Antibody edits at the surface of a PTS EIIB domain

The target was a PTS EIIB type-1 domain-containing protein, from a family involved in bacterial sugar uptake. Its site spanned several strands and adjoining loops. All structures and binding outcomes here were computed, and none was measured.

Target: MSQAQQIVDALGGFDNIVEIEPCITRLRCELEDASVVDEAALKSAGAHGVLVMGDTVQVIVGPNADNISEDIEDLR

Starting antibody Fv: VH: EVQLVESGGGLVQPGGSLRLSCAASGFTISTYAVHWVRQAPGKGLEWVAGIIPYQGRTYYADSVKGRFTISADTSKNTAYLQMNSLRAEDTAVYYCARGKPHQRRIFDYWGQGTLVTVSS VL: DIQMTQSPSSLSASVGDRVTITCRASQDIDDYLAWYQQKPGKAPKLLISWANTLESGVPSRFSGSGSGTDFTLTISSLQPEDFATYYCQQTLNKTPTFGQGTKVEIK

Predicted complex (target, then binder):
Amino acid sequence: MSQAQQIVDALGGFDNIVEIEPCITRLRCELEDASVVDEAALKSAGAHGVLVMGDTVQVIVGPNADNISEDIEDLR
Amino acid sequence: EVQLVESGGGLVQPGGSLRLSCAASGFTISTYAVHWVRQAPGKGLEWVAGIIPYQGRTYYADSVKGRFTISADTSKNTAYLQMNSLRAEDTAVYYCARGKPHQRRIFDYWGQGTLVTVSS
Amino acid sequence: DIQMTQSPSSLSASVGDRVTITCRASQDIDDYLAWYQQKPGKAPKLLISWANTLESGVPSRFSGSGSGTDFTLTISSLQPEDFATYYCQQTLNKTPTFGQGTKVEIK
């Protein structure tokens, strides 16, 4: 399972993901339901940190954020 | 040039219905979020509803949930707000607004608004 | 819901004055904040996104600062065309909410 697919699953799948935008070292994610986010799975997928705030989740993935975002969009 | 033009406002009795239209030009609404934001006379801004047409996702403020329906017809590049069971507190200028790319809850372009008056 | 409280509700200032408007969120919203200007009888206009990013075509006398719960809009040298009501807006969750507005009047 790719890192991109692992991140998508940990965010609750594409049905839960409204938007993902890379910002420097972060994936800024807008979700339908942030309570289903699996932080441990995100860290196992290589996230250095996870910030859950209301409907949004910021996943700190490091300098490959742009590439990871593209890989996620390719899975849609 | 990005433009949003609202229409369909008017005077309606309590319990009545109206449909507002938001005609977009200069961009394709299928790839953007479109929102309705209202402003009662002399009051502040209140978000009402939003739609992401390509994703089929709709969102509503609690104050209008169950009474209002947002929709889009991408072939006409137009969004709609169907307002049912109207109440006096729904009296406002209704603005149509576009969400920014990737920041769909920030409104970068607004129409000039259409007035809805709910009165006996 | 995330409540946004602006201060002051209104102010009067002279052309050339430095004007400061504050916005406080009821919870941490990081930098998920936008500022709008609305002139009488007109639609709102987006000034600032992401708390401090000036939108294209907005005069450089406008600036935003803050993160978390406390945010500030500053007009460094007030101009006659800046007479308007200013609104902050949280963009963090799916039910965006606005502050009640700050009316800026020119003395």

Numbering is sequential along each chain. Antibody residues are labelled heavy or light, and unlabelled residues are the target's. The site included acidic Glu19, Glu21, Glu30, Glu32 and Asp55, basic Arg28, and hydrophobic Val18 and Met53. Each trial edited the best design so far, called the parent.

In trial 1, heavy p.Pro101Lys/p.His102Arg/p.Arg104His with light p.Lys94Arg made the antibody a better predicted binder than the parent. Light Arg94 kept lysine's contacts and added a Glu32 salt bridge and a hydrogen bond to the Leu31 backbone, plausibly through its broader charged group. Heavy Arg102 exchanged Glu19 for Glu73 and the Ile20 backbone, heavy position 104 exchanged Glu19 for Glu30, and heavy Lys101 made no steady contact. All were carried forward, their contributions unresolved.

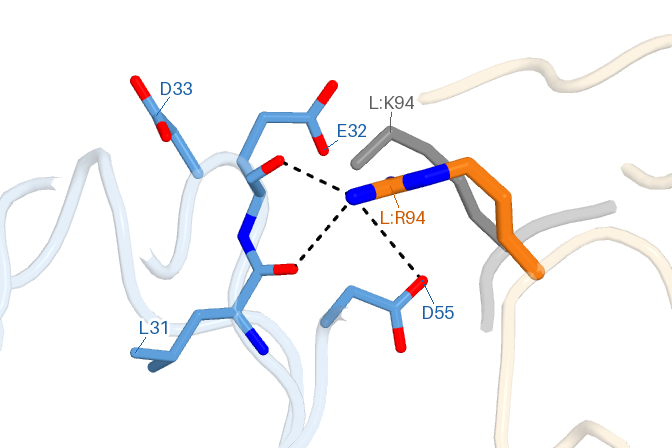
Light p.Lys94Arg is shown with the old side chain gray, the new one orange, and target Leu31, Glu32 and Asp55 blue. Here and below, any dashes link polar atoms that lie close in one sampled model; some don't hold up in repeat predictions, and the text doesn't count them.

By the model's reckoning, the trial 2 variant, heavy p.Tyr54Trp/p.Gln55Lys/p.Arg102Leu with light p.Leu92Ile, bound more weakly than the parent. Heavy Leu102 lost the Glu73 salt bridge, and heavy Trp54 traded a Glu19 hydrogen bond for one to the Val18 backbone. Heavy Lys55 bonded to the Asp15 backbone, possibly displacing heavy Arg57, which lost that contact. Light Ile92 packed as leucine had.

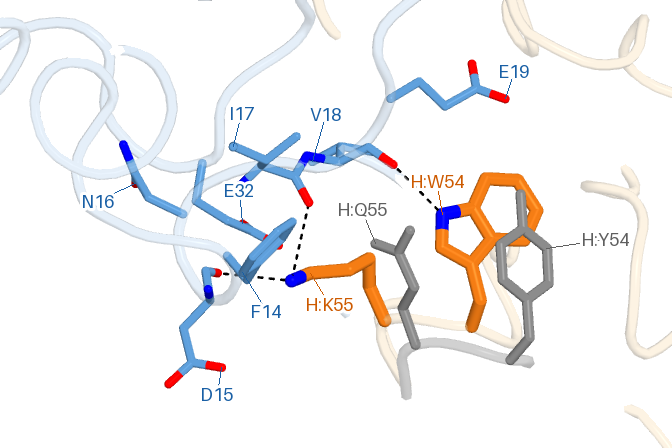
Heavy p.Tyr54Trp/p.Gln55Lys is shown with target Asp15, Ile17, Val18 and Glu19.

In trial 3, with heavy p.Arg102Phe/p.His104Ile, predicted recognition was poorer than the parent's. Heavy Phe102 lost the Glu73 salt bridge, and heavy Ile104 could not hydrogen-bond to Glu30. Hydrophobic side chains appeared ill suited to this acidic patch.

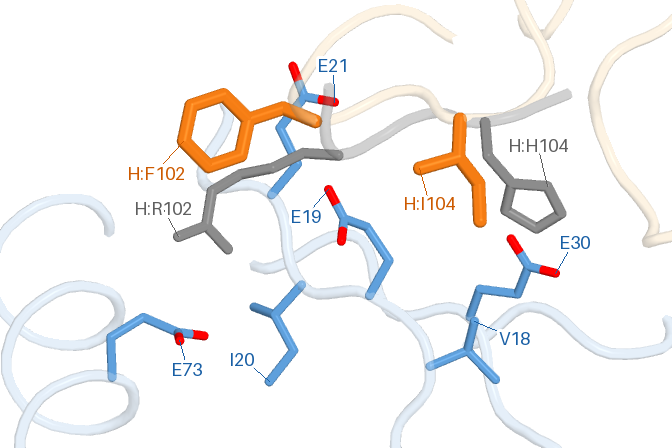
Heavy p.Arg102Phe/p.His104Ile is shown with target Glu19, Glu21, Glu30 and Glu73.

In trial 4, heavy p.Arg105Gly with light p.Asp31Ala gave a far poorer predicted binder, whose placement on the target was uncertain. In the parent, heavy Arg105 paired with Glu30 and Asp55, and light Asp31 with Arg28. Removing both charges probably cost important anchors.

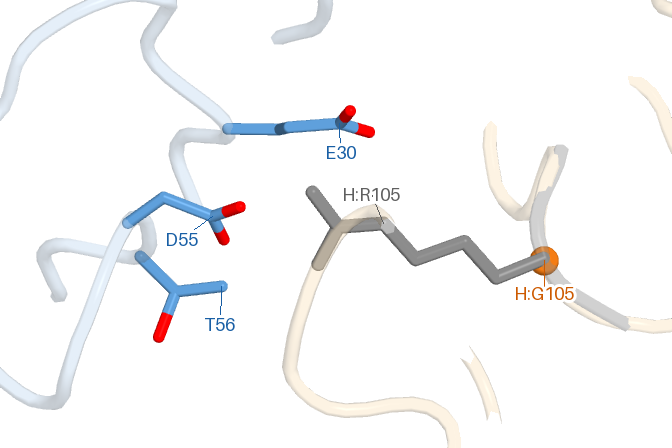
Heavy p.Arg105Gly, superimposed on the parent's pose, is shown with target Glu30 and Asp55.

The trial 5 variant, light p.Asp31Glu/p.Arg94Leu, was modelled as a weaker binder. Light Glu31 lost the Arg28 salt bridge despite keeping its charge, suggesting that length mattered. Light Leu94 still lay against Glu32 and Asp55 but could not form salt bridges with them.

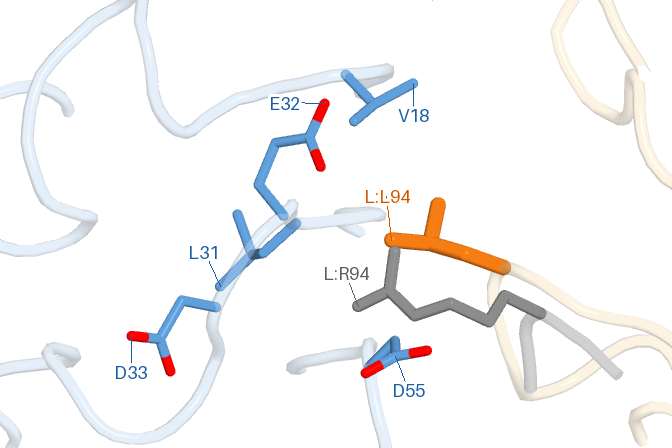
Light p.Arg94Leu is shown with target Leu31, Glu32 and Asp55.

In trial 6, with heavy p.Arg57Ser and light p.Ile29Pro, predicted recognition was poorer. Heavy Arg57 had spanned Val18, Glu32 and the Asp15 backbone, whereas the short serine only hydrogen-bonded to Glu32. Light position 29 had hardly met the target, but proline may have altered its loop, since light Asp28 left Met53.

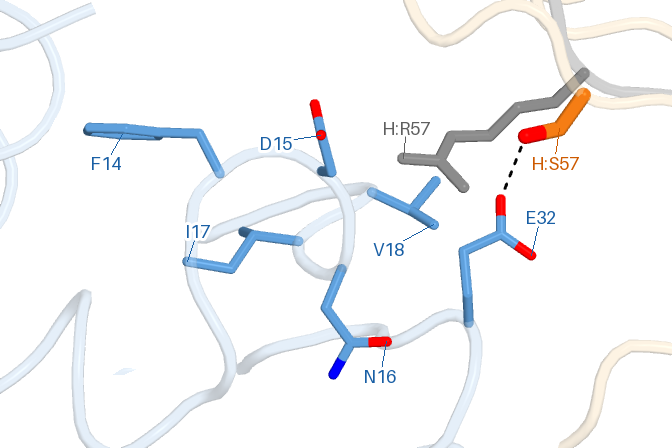
Heavy p.Arg57Ser is shown with target Asp15, Val18 and Glu32.

In trial 7, light p.Thr91Tyr/p.Leu92Val improved predicted binding over the parent. Light Val92 kept the packing against Met53 and Thr56 and gained a hydrogen bond from its backbone to Thr56, perhaps because a smaller side chain allowed a closer approach. Light position 91 made no steady contact before or after, though an indirect effect remained possible. Both edits were kept.

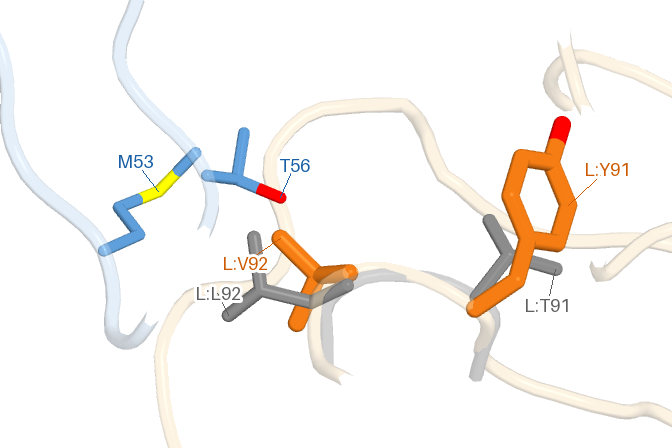
Light p.Thr91Tyr/p.Leu92Val is shown with target Met53 and Thr56.

By the model's reckoning, the trial 8 variant, heavy p.Lys100Arg/p.Gln103Ser, bound about as well as the parent. Heavy position 100 stayed clear of the target. Heavy Ser103 bonded to Glu21 and, through its backbone, to Glu19, where glutamine had only grazed the surface. The new bonds brought no evident gain, and the parent was retained.

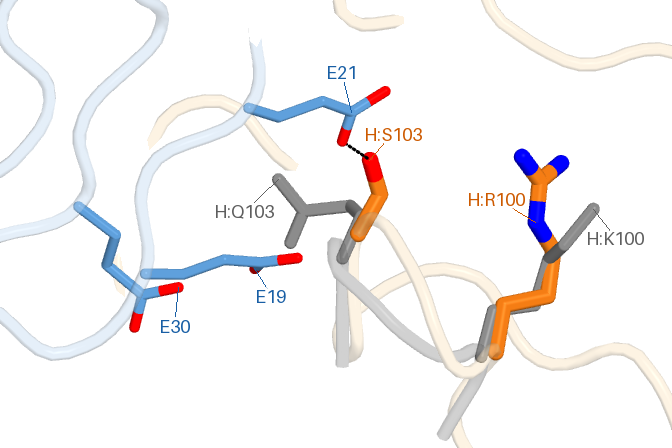
Heavy p.Lys100Arg/p.Gln103Ser is shown with target Glu19, Glu21 and Glu30.

In trial 9, with heavy p.Gln55Thr and light p.Tyr32Asp/p.Trp50Ser/p.Arg94Lys, predicted recognition was far poorer, and no reliable pose emerged. The edits removed the rings of light Tyr32 and light Trp50, which had covered Thr56 and Arg28, and replaced the residues that bonded to the Val18 and Leu31 backbones. The costliest change could not be identified.

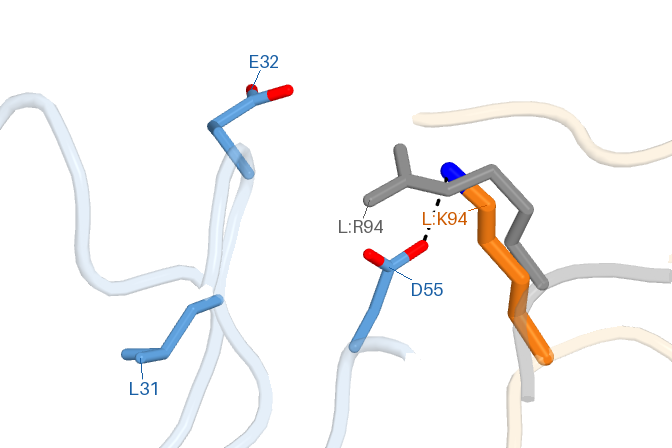
Light p.Arg94Lys is shown with target Leu31, Glu32 and Asp55.

In trial 10, light p.Asp30Thr/p.Asn93Tyr made the antibody a poorer predicted binder. Light Thr30 still touched Met53 but lost aspartate's Arg26 salt bridge and Gln58 hydrogen bond. Light Tyr93 settled against Gly54, while light Val92 lost its bond to Thr56. The added packing apparently did not replace the polar contacts.

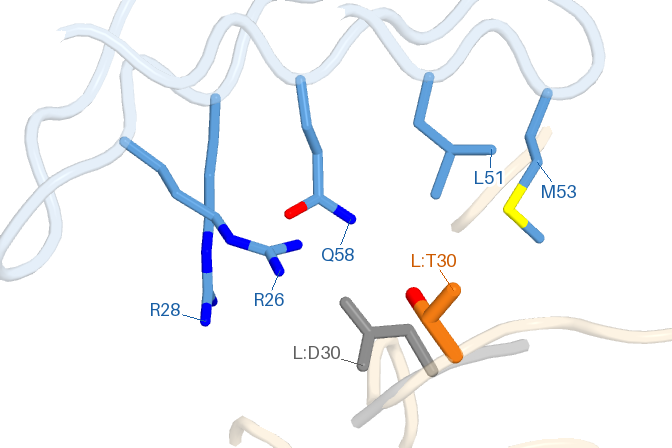
Light p.Asp30Thr is shown with target Arg26, Met53 and Gln58.

The trial 11 variant, heavy p.Arg57Tyr/p.Arg102Tyr/p.His104Arg with light p.Tyr32His, was modelled as a far weaker binder and could not be placed with confidence. The replaced residues had contacted Glu32, Glu21, Glu30 and Thr56, respectively. Losing the charge of heavy Arg57 may have contributed.

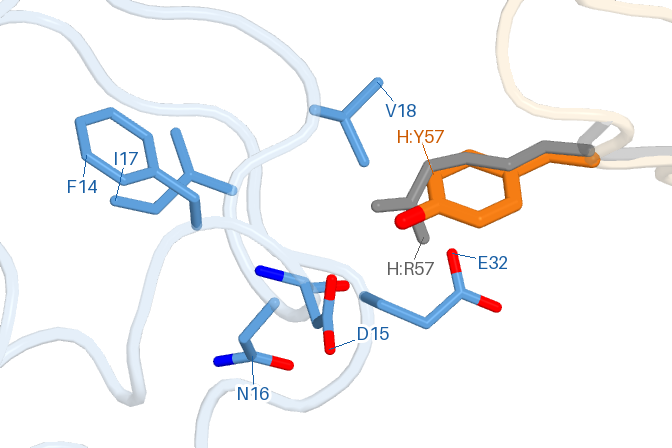
Heavy p.Arg57Tyr, superimposed on the parent's pose, is shown with target Asp15, Val18 and Glu32.

In trial 12, with heavy p.Arg57Lys/p.Arg102His, predicted recognition was poorer. Heavy Lys57 kept the Glu32 salt bridge but lost Val18 and the Asp15 backbone. Heavy His102 packed against Glu21, as arginine did in this parent. The contacts therefore suggested that heavy position 57 needed more than charge.

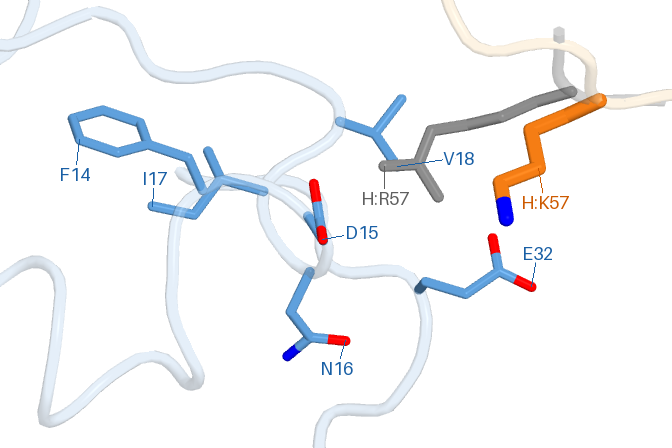
Heavy p.Arg57Lys is shown with target Asp15, Val18 and Glu32.

In trial 13, heavy p.Gln103Ser with light p.Thr95Pro produced a better predicted binder. Heavy Ser103 again bonded to Glu19 and Glu21, and heavy Arg57 gained the Ile17 backbone. Light position 95 made no steady contact in either form, but proline may have stiffened the loop carrying light Arg94. Given trial 8, the serine could not be credited alone. Both edits were carried forward.

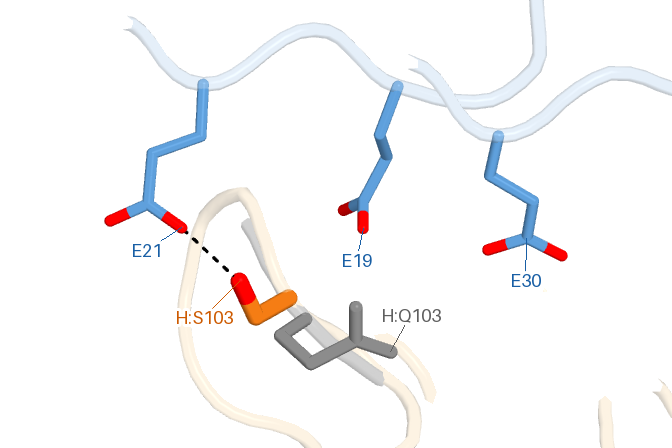
Heavy p.Gln103Ser is shown with target Glu19, Glu21 and Glu30.

By the model's reckoning, the trial 14 variant, light p.Asp28Ile/p.Asp30Ser/p.Asp31Tyr/p.Arg94His, bound far more weakly. Replacing the aspartates loosened contact with Met53 and removed the bonds to Gln58 and Arg28. Light His94 kept only its backbone bond to Asp55, whereas arginine had paired with Glu30, Glu32 and Asp55. Lost charge complementarity was a likely cause.

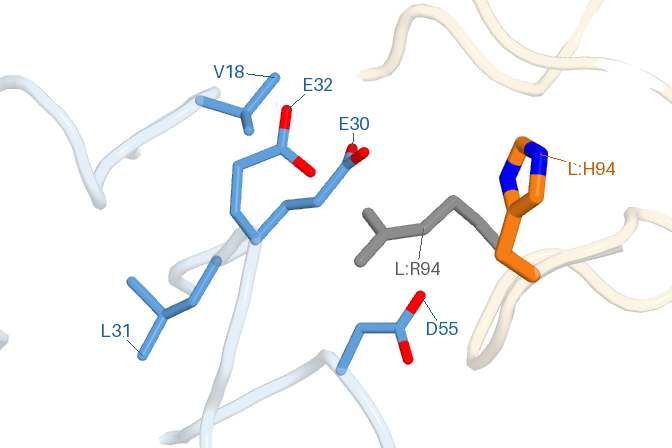
Light p.Arg94His is shown with target Glu30, Glu32 and Asp55.

In trial 15, with light p.Asp31Glu/p.Arg94Lys, predicted recognition was far poorer. Light Glu31 again missed Arg28. Light Lys94 kept the Asp55 salt bridge but lost those with Glu30 and Glu32, and light Val92 left Thr56. Both edits conserved charge, which pointed to side-chain geometry.

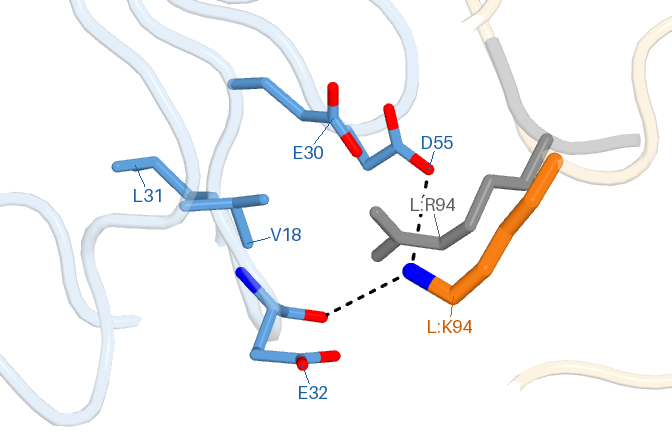
Light p.Arg94Lys is shown with target Glu30, Leu31, Glu32 and Asp55.

In trial 16, heavy p.Arg57Lys/p.Ser103Ala with light p.Ala51Tyr/p.Val92Asp gave a far poorer predicted binder, without a dependable pose. The edits removed the arginine spanning Asp15 to Glu32 and the hydroxyl bonded to Glu21, added bulk at a non-contacting position, and put a charge where valine had met Met53. Any of these could have contributed.

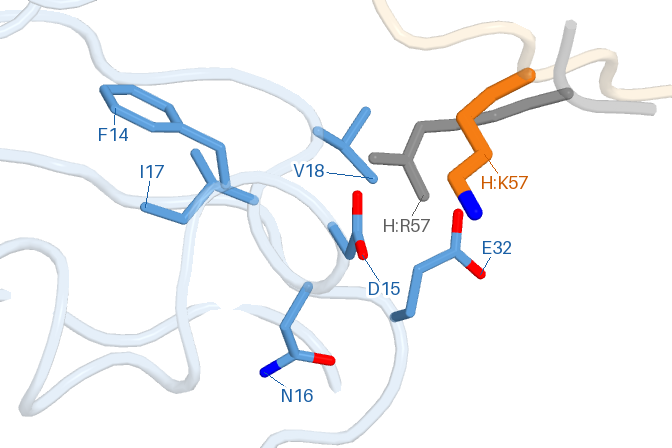
Heavy p.Arg57Lys is shown with target Asp15, Ile17, Val18 and Glu32.

The trial 17 variant, heavy p.His104Arg with light p.Arg94His, was modelled as a far weaker binder. Heavy Arg104 formed a Glu30 salt bridge but lost histidine's contacts with Glu19, and light His94 again lost arginine's salt bridges. Moving the charge between loops apparently did not compensate.

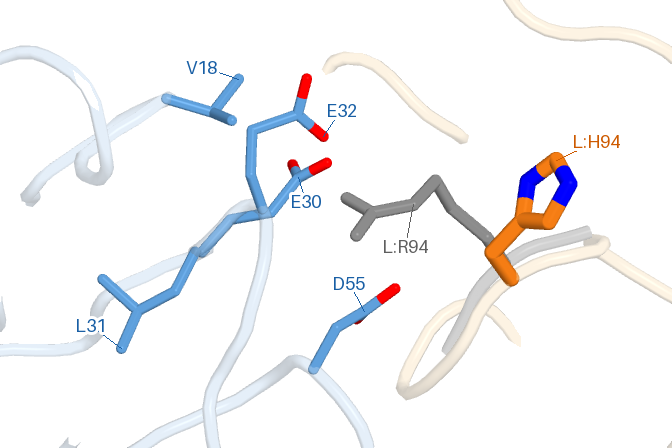
Light p.Arg94His is shown with target Glu30, Leu31, Glu32 and Asp55.

The best design overall came from trial 13 and carried heavy p.Pro101Lys/p.His102Arg/p.Gln103Ser/p.Arg104His with light p.Thr91Tyr/p.Leu92Val/p.Lys94Arg/p.Thr95Pro. It was predicted to bind far better than the starting antibody, with a confidently modelled interface.

Final Fv: VH: EVQLVESGGGLVQPGGSLRLSCAASGFTISTYAVHWVRQAPGKGLEWVAGIIPYQGRTYYADSVKGRFTISADTSKNTAYLQMNSLRAEDTAVYYCARGKKRSHRIFDYWGQGTLVTVSS VL: DIQMTQSPSSLSASVGDRVTITCRASQDIDDYLAWYQQKPGKAPKLLISWANTLESGVPSRFSGSGSGTDFTLTISSLQPEDFATYYCQQYVNRPPTFGQGTKVEIK

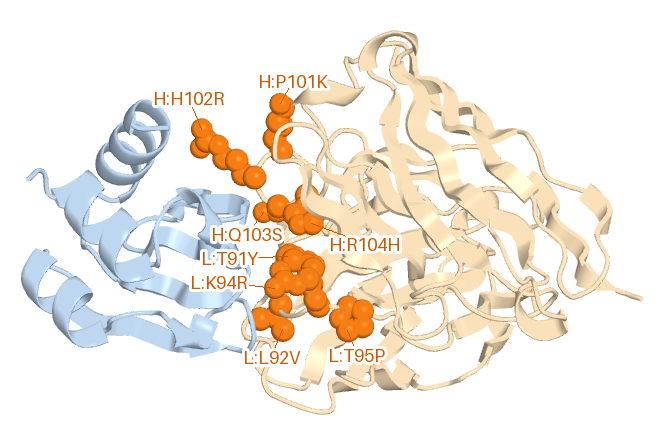
The final complex is shown with the target pale blue, the antibody pale orange, and side chains that differ from the start as orange spheres.

Although no edit was tested alone, the predictions favored arginine at light 94, heavy 57 and heavy 105, facing Glu30, Glu32 and Asp55, with the first two also bonding to target backbone. Along Glu19, Glu21 and Glu30, they favored polar heavy Arg102, heavy Ser103 and heavy His104. They also favored short acidic side chains at light 30 and 31 for Gln58 and Arg28, aromatic rings at light 32 and 50, and a small hydrophobic residue at light 92 against Met53 and Thr56. They argued against hydrophobic replacements facing the acidic patch, removing the paired charges, and treating lysine as equivalent to arginine or glutamate to aspartate.